# Mutating a minibinder against a ribosomal protein acetyltransferase

Our target was [ribosomal protein bS18]-alanine N-acetyltransferase from a Marinimicrobia bacterium.

Target sequence: MIIDGNKKYLNDIIIIEKKIYPQPWSKNHFENDLKHPAGYNKLFIIDDKCVAYLFGYSIKDEFHLNNLSVCKKYQKQGIATLLLNDVIQYSNNSNLSKILLEVRCDNYAAINLYEKFKFEKYSIRKDYYKKGKDAFLYTKSIK

Starting binder: MLDEREQWALYYLFRDLVRHDAAVRAKYPDLDPDDYDDPVGVARFAAELFPEADPEFRAAYSPALFDLYERLRRAD

A model of the two together, with the target as the first chain:
Amino acid sequence: MIIDGNKKYLNDIIIIEKKIYPQPWSKNHFENDLKHPAGYNKLFIIDDKCVAYLFGYSIKDEFHLNNLSVCKKYQKQGIATLLLNDVIQYSNNSNLSKILLEVRCDNYAAINLYEKFKFEKYSIRKDYYKKGKDAFLYTKSIK
Amino acid sequence: MLDEREQWALYYLFRDLVRHDAAVRAKYPDLDPDDYDDPVGVARFAAELFPEADPEFRAAYSPALFDLYERLRRAD
């Protein structure tokens, strides 16, 4: 079940974030994003636990997808696809023209998902995450 | 003058620069984006940091974020 982001599940989110990423977002980072009045933050809930989340925001005609993560136990079950479809529908209904994101160059699963959804790489930020770990910049046009 | 949504967007720009831009990191190694949670005060700081950013890193920013920086810079 997809719900709006809230502090009730913050501990679940932090546990997932630390297990997935070598440089995880801090608790303070998530708390600040939850305060954002233009924030679009969605949680995927199973049995009263957060197992996946999407954090982003809109500005002008752009949606910035900042974090899309799925707990390892629930990966490969289409949950990331459901969250990505949700934000694409939101962006279309809000008359946004594009979605933008950054992804680690070695996150092949995420890259494959984004390309399946017609996201296209448009730039590279070298050493964005650390030396040798570039960010690929992707965008999807919303008609 | 920037509205609240625009100020939050510049807050995200600030965090991205402080965390990831090599030139900004070299000049301000003690800045920690987690120490800041006030988008109003931070929005102007982002405008001061953006010119310090590596030109290639800066050039990759979206049109909306670049436009917000330009509007804030010109207001001075």

Every structure and outcome here was computed, and none was measured in the laboratory.

## A60->T

We begin in binder helix 4, where A60 grazed the target's Y122, S123, R125 and L137. With threonine, predicted affinity was essentially unchanged. T60 hydrogen-bonded to R125 and packed against R125 and L137, yet those contacts brought no advantage, and the starting design stayed.

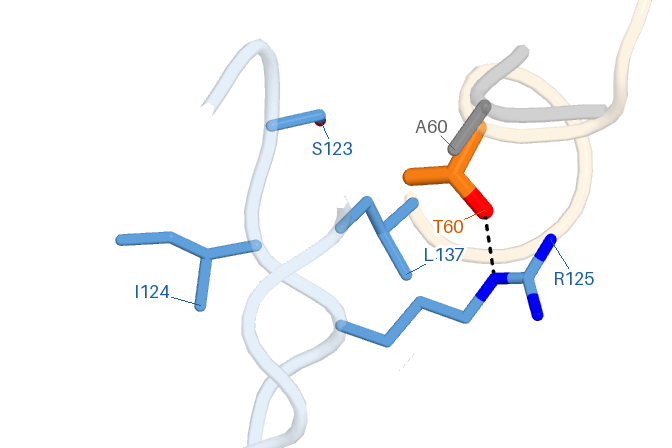
A60->T near target R125 and L137, with the old side chain gray, the new one orange and target residues blue. These views use one predicted model apiece and draw its polar contacts as dashes; only those that persist from model to model count as bonds in the text.

## A9->L/D34->M

Binder A9, in helix 1, rested on target I59, while the loop residue D34 hydrogen-bonded to target S26. Predicted affinity fell sharply, and no reliable complex emerged. Leucine may have crowded a tight spot, but methionine also gave up a polar group, so either could have been responsible.

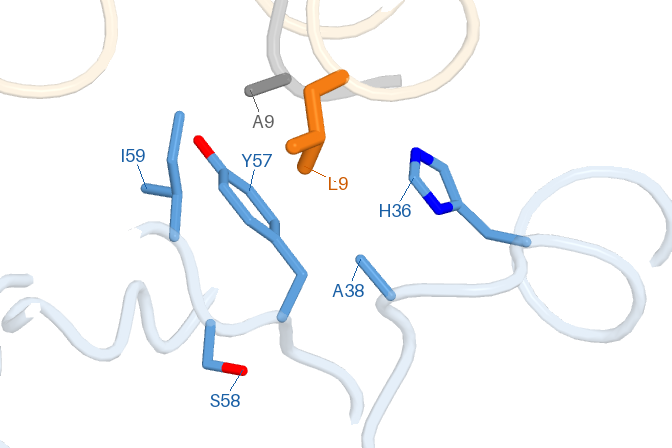
A9->L beside target Y57 and I59.

## A9->M/L65->F

This variant enlarged A9, again against target I59, and L65, which lay on target H64 from binder helix 5. Predicted affinity was far lower, with no trustworthy binding arrangement. Two larger residues at position 9 had now fared badly, suggesting limited room, although neither was tested alone.

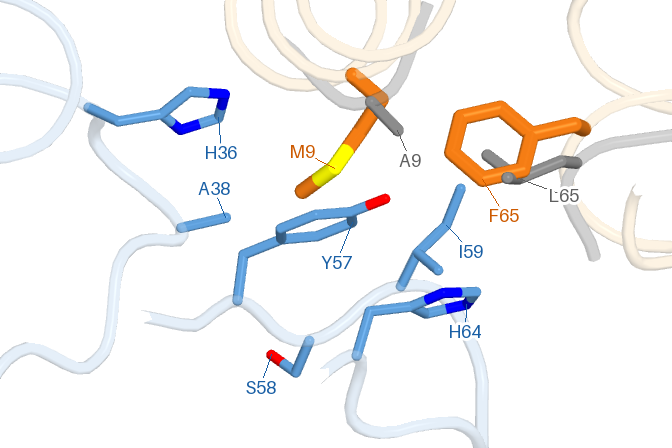
A9->M/L65->F near target Y57, I59 and H64.

## L65->I

Now take binder L65 alone, packed against target H64. Isoleucine gave higher predicted affinity and became part of the best design so far. It only brushed target Y57 and H64, but the backbone of binder F57 gained a hydrogen bond to target R125. Perhaps the differently branched side chain let the binder settle more comfortably.

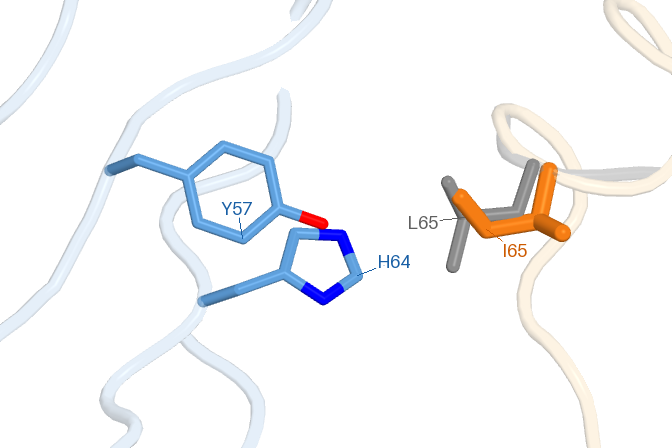
L65->I beside target Y57 and H64.

## H20->N

In binder helix 1, H20 lay against target Y128 and hydrogen-bonded to its backbone. Predicted affinity was lower with asparagine. N20 still packed and hydrogen-bonded there, though no longer to the backbone, so histidine's ring and reach probably suited this loop better.

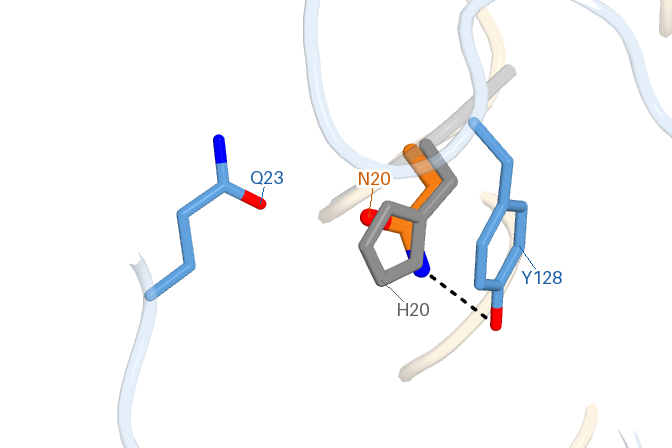
H20->N near target Q23 and Y128.

## Y61->H/D67->R

The binder's loop residue Y61 packed on target R125, and D67, in helix 5, formed a salt bridge with target K60. The pair lowered predicted affinity. H61 hydrogen-bonded to R125, R67 found no lasting partner, and binder F57 lost its backbone bond to R125. Reversing a charge beside lysine plausibly hurt, but we cannot separate the mutations.

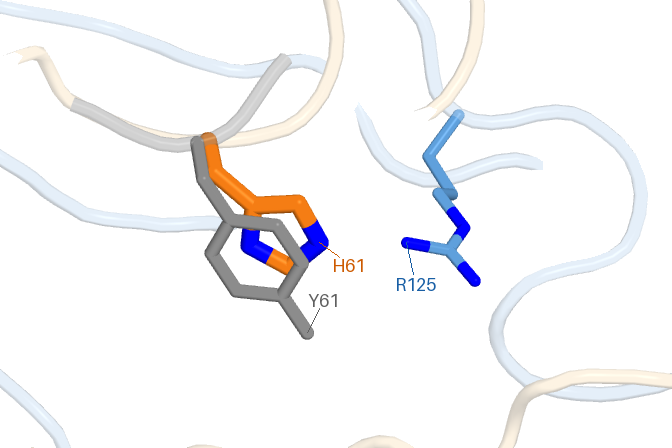
Y61->H beside target R125.

## S62->P

S62, in the same binder loop, hydrogen-bonded to target E62. Proline came out lower in predicted affinity. It packed against target H64 and L100 but could not donate a hydrogen bond, and binder F57's backbone bond to R125 disappeared. The added packing apparently did not make up for serine's hydroxyl.

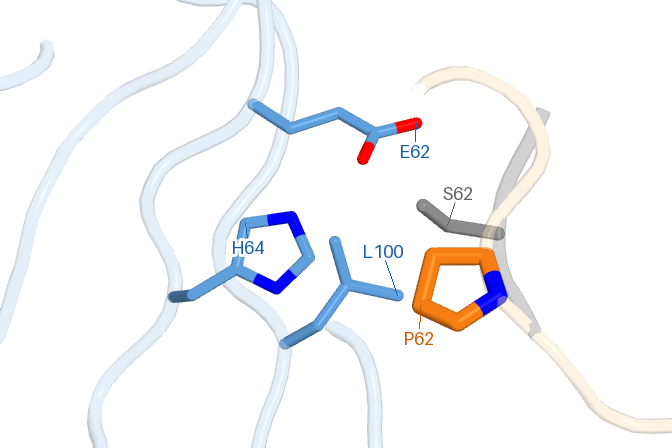
S62->P among target E62, H64 and L100.

## D16->E

From binder helix 1, D16 formed a salt bridge with target R125 and both packed on and hydrogen-bonded to Y128, with the like-charged E102 nearby. Lengthening it lowered predicted affinity. Glutamate kept the polar contacts, but the Y128 packing went, as did binder F57's backbone bond to R125. Size seemed to matter even with the charge preserved.

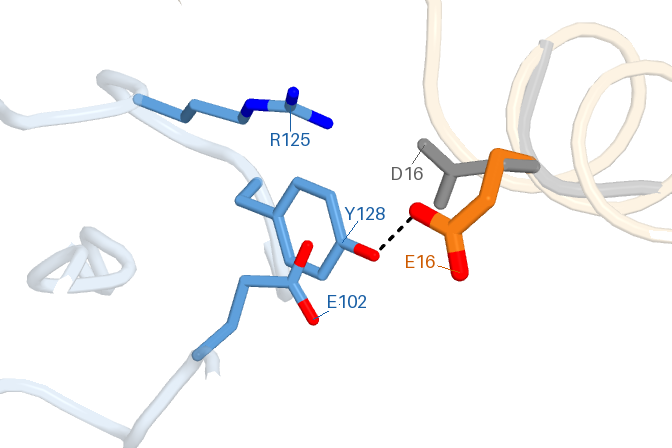
D16->E among target E102, R125 and Y128.

## F57->Q

Binder F57, in helix 4, packed against target R125 and Y128, with its backbone bonded to R125. Predicted affinity rose, making this the best design so far. Glutamine kept the R125 contacts and left Y128. Elsewhere, binder R5 gained hydrogen bonds to target S58, while binder D16 lost both its R125 salt bridge and its closeness to E102. A slimmer, polar side chain may have suited this charged surface better.

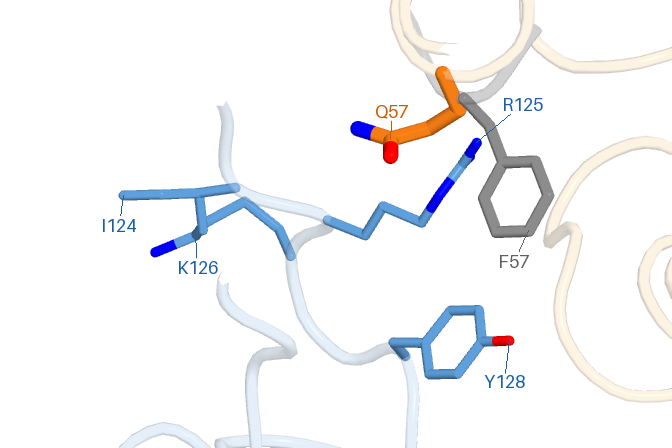
F57->Q near target R125, K126 and Y128.

## R19->V/P63->I

R19, in binder helix 1, hydrogen-bonded to target H29, and P63, in helix 5, lightly touched target E62 and K98. Predicted affinity dropped steeply, and the complex could not be placed with confidence. Losing arginine's reach or proline's backbone restraint might explain it, but we had no contacts to judge by.

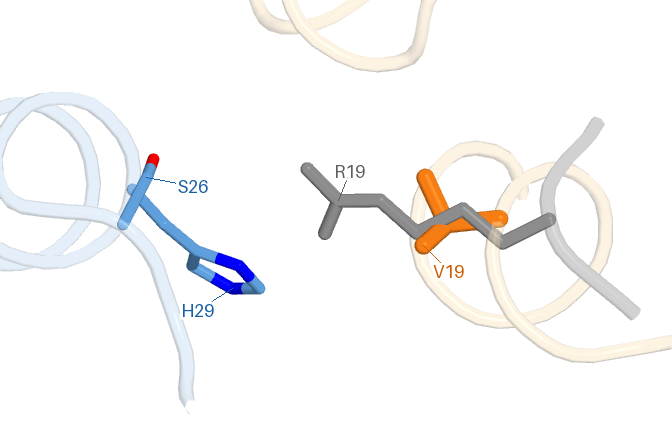
R19->V near target S26 and H29.

## Q57->W

Back at binder position 57, glutamine held target R125 through packing and a backbone hydrogen bond. Tryptophan gave lower predicted affinity. It packed on R125 and Y128, much as phenylalanine had, but lost the backbone bond, and binder R5 let go of target S58. Both aromatics trailed glutamine, suggesting that a bulky ring fitted poorly here.

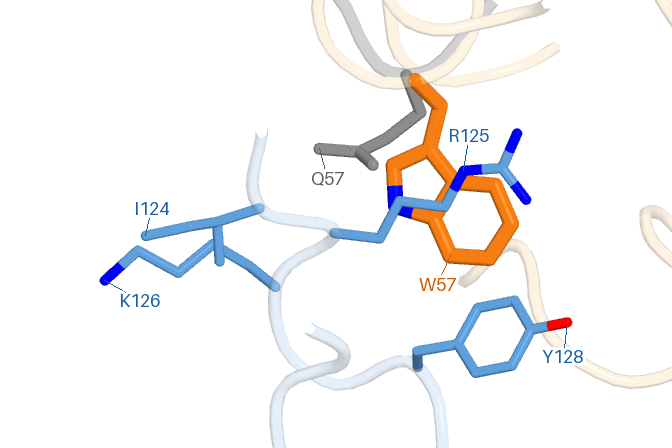
Q57->W near target R125, K126 and Y128.

## S62->H

By now binder S62 packed on target L100 as well as bonding to E62. With histidine, predicted affinity was much lower. H62 lay against target H64 and hydrogen-bonded to E102 instead, while binder R5 and Q57 lost their bonds to S58 and R125. As with proline, the site appeared to prefer a small donor directed at target E62.

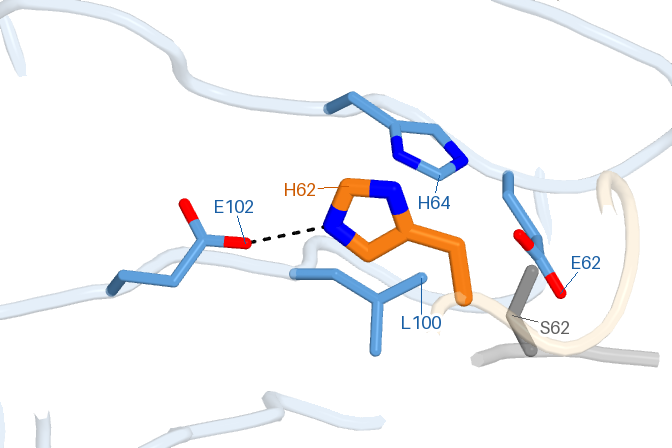
S62->H among target E62, H64, L100 and E102.

## W8->N

W8, in binder helix 1, spread across target N32, K35, H36 and P37. Asparagine left predicted affinity about level and was not adopted. N8 packed on target H36 and Y57, and binder D16 regained its R125 salt bridge. Such shifts may have offset the missing ring.

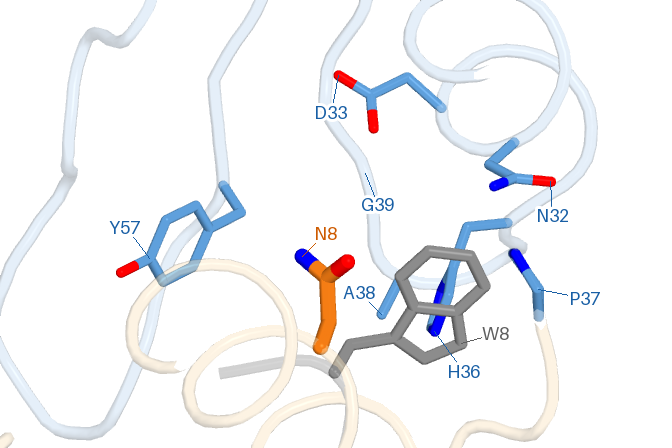
W8->N near target N32, H36, P37 and Y57.

## Y61->Q

Here binder Y61, lying against target R125, was changed alone. Predicted affinity went down. Glutamine packed on target L137 and bonded through its backbone to Y122, but left R125. Histidine had also lost that packing, so tyrosine's broad face probably made the better partner for arginine.

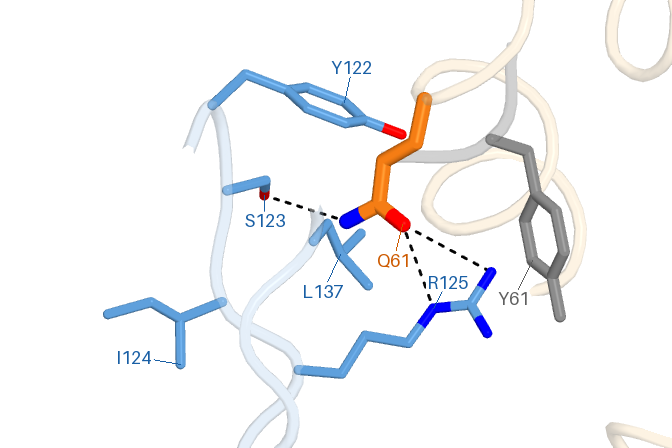
Y61->Q near target Y122, R125 and L137.

## D16->F

Binder D16 was at this point packing on and hydrogen-bonding to target Y128. Phenylalanine cut predicted affinity severely. It merely skimmed target E102 and Y128, and binder R15 lost its salt bridge to target D33. Together with the glutamate result, this pointed to a need for something short and polar.

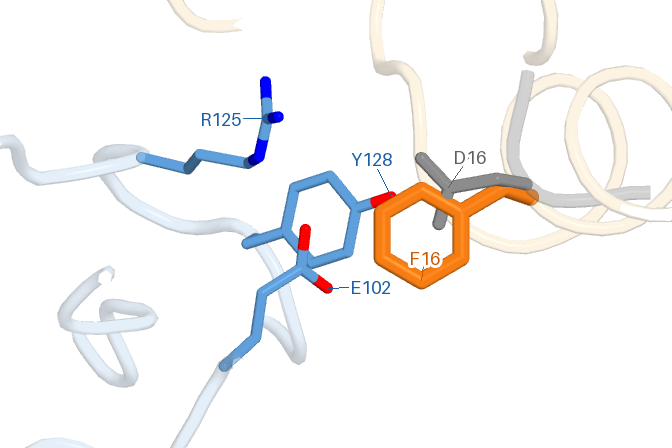
D16->F among target E102, R125 and Y128.

## Y12->V/A60->T

Y12, in binder helix 1, packed against target D33, H36 and Y57, while binder A60 lightly touched the strands around target R125. Predicted affinity was far higher, and both mutations entered the best design so far. V12 kept only the Y57 contact, and binder W8 now reached target D33, A38 and Y57. T60 again engaged R125 and L137. Because threonine alone had been neutral in the starting design, room freed by valine was a likely explanation, but Y12->V was never tested alone.

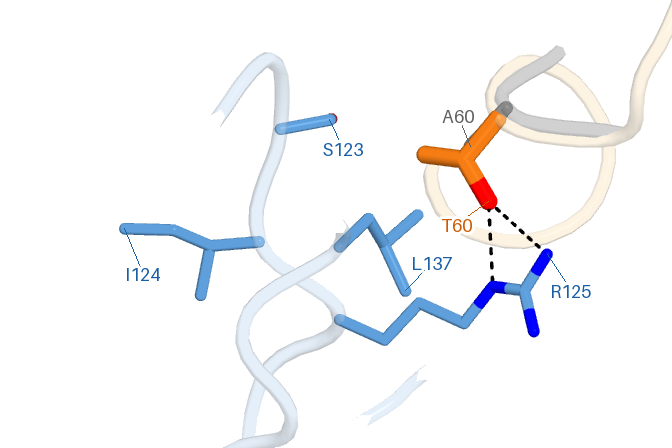
A60->T near target S123, R125 and L137.

## D34->G/L68->M

Binder D34 hydrogen-bonded to target S26, and L68, in helix 5, rested on target I59. The result was a large fall in predicted affinity. M68 still touched I59, but G34 bonded through its backbone to target N28 instead, and binder D37 lost its hold on target K35 and H36. Glycine may have loosened the loop, though methionine's share remained unknown.

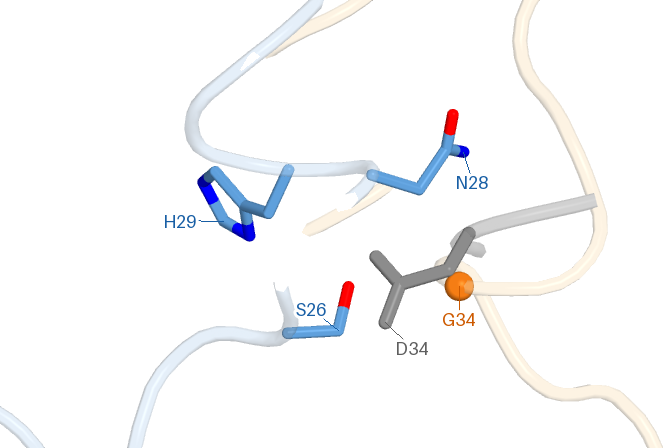
D34->G near target S26, N28 and H29.

## E52->L

E52, in binder helix 3, had no persistent contact with the target. Predicted affinity scarcely moved, and glutamate stayed. Leucine found no partner either, as we might expect away from the interface. Binder R19 lost its bond to target H29 at no evident cost.

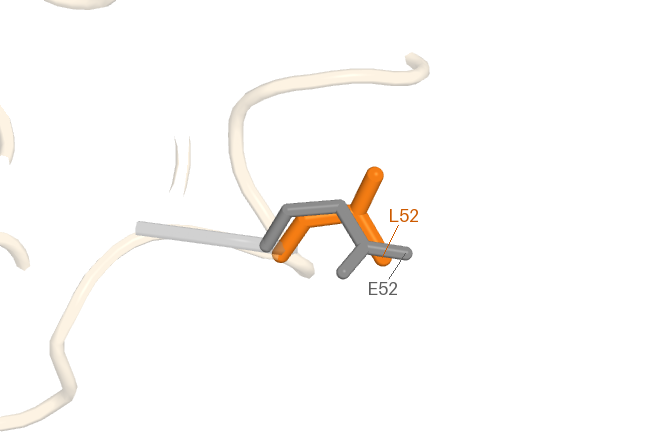
E52->L, with no target residue close enough to draw.

## R5->A

R5, in binder helix 1, hydrogen-bonded to target S58. Alanine gave much the same predicted affinity and was not carried forward. It only grazed target S58 and I59, suggesting that arginine's bond contributed little.

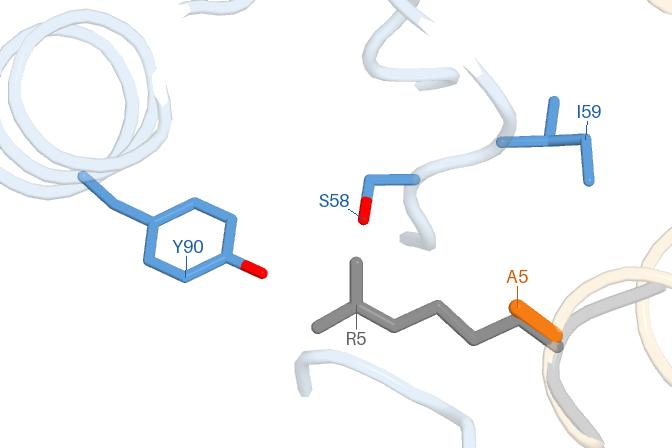
R5->A near target S58, I59 and Y90.

## What this target wants from a binder

The best design overall carried Y12->V/F57->Q/A60->T/L65->I. Its interface was modelled with confidence, and its predicted affinity was far higher than at the start.

Final binder: MLDEREQWALYVLFRDLVRHDAAVRAKYPDLDPDDYDDPVGVARFAAELFPEADPEQRATYSPAIFDLYERLRRAD

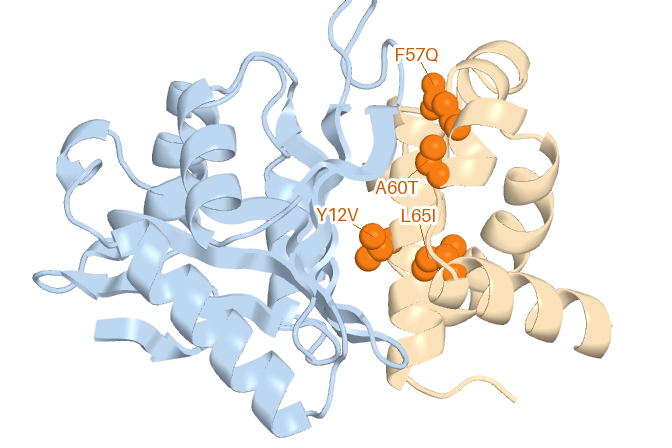
The final complex, with the target pale blue, the binder pale orange and side chains that differ from the start as orange spheres.

So what did the predictions favor? Against target Y57 and I59, they favored small hydrophobic side chains, the binder's A9 and V12, although that evidence came from paired mutations. Around target R125 and Y128, they preferred a short acid at binder position 16, histidine at 20, glutamine at 57 and tyrosine at 61, with threonine at 60 included in the best design. Opposite target E62 they favored serine at binder position 62, and near target H64, isoleucine at 65.

More tentatively, they supported keeping binder D34 by target S26 and binder D67 by target K60, along with the binder's R19 and P63. Binder positions 5, 8 and 52 tolerated the substitutions tried.

Above all, the predictions argued against extra bulk at binder positions 16, 57 and 62, and probably 9. On this surface, a new contact often failed to pay for the polar interactions it displaced.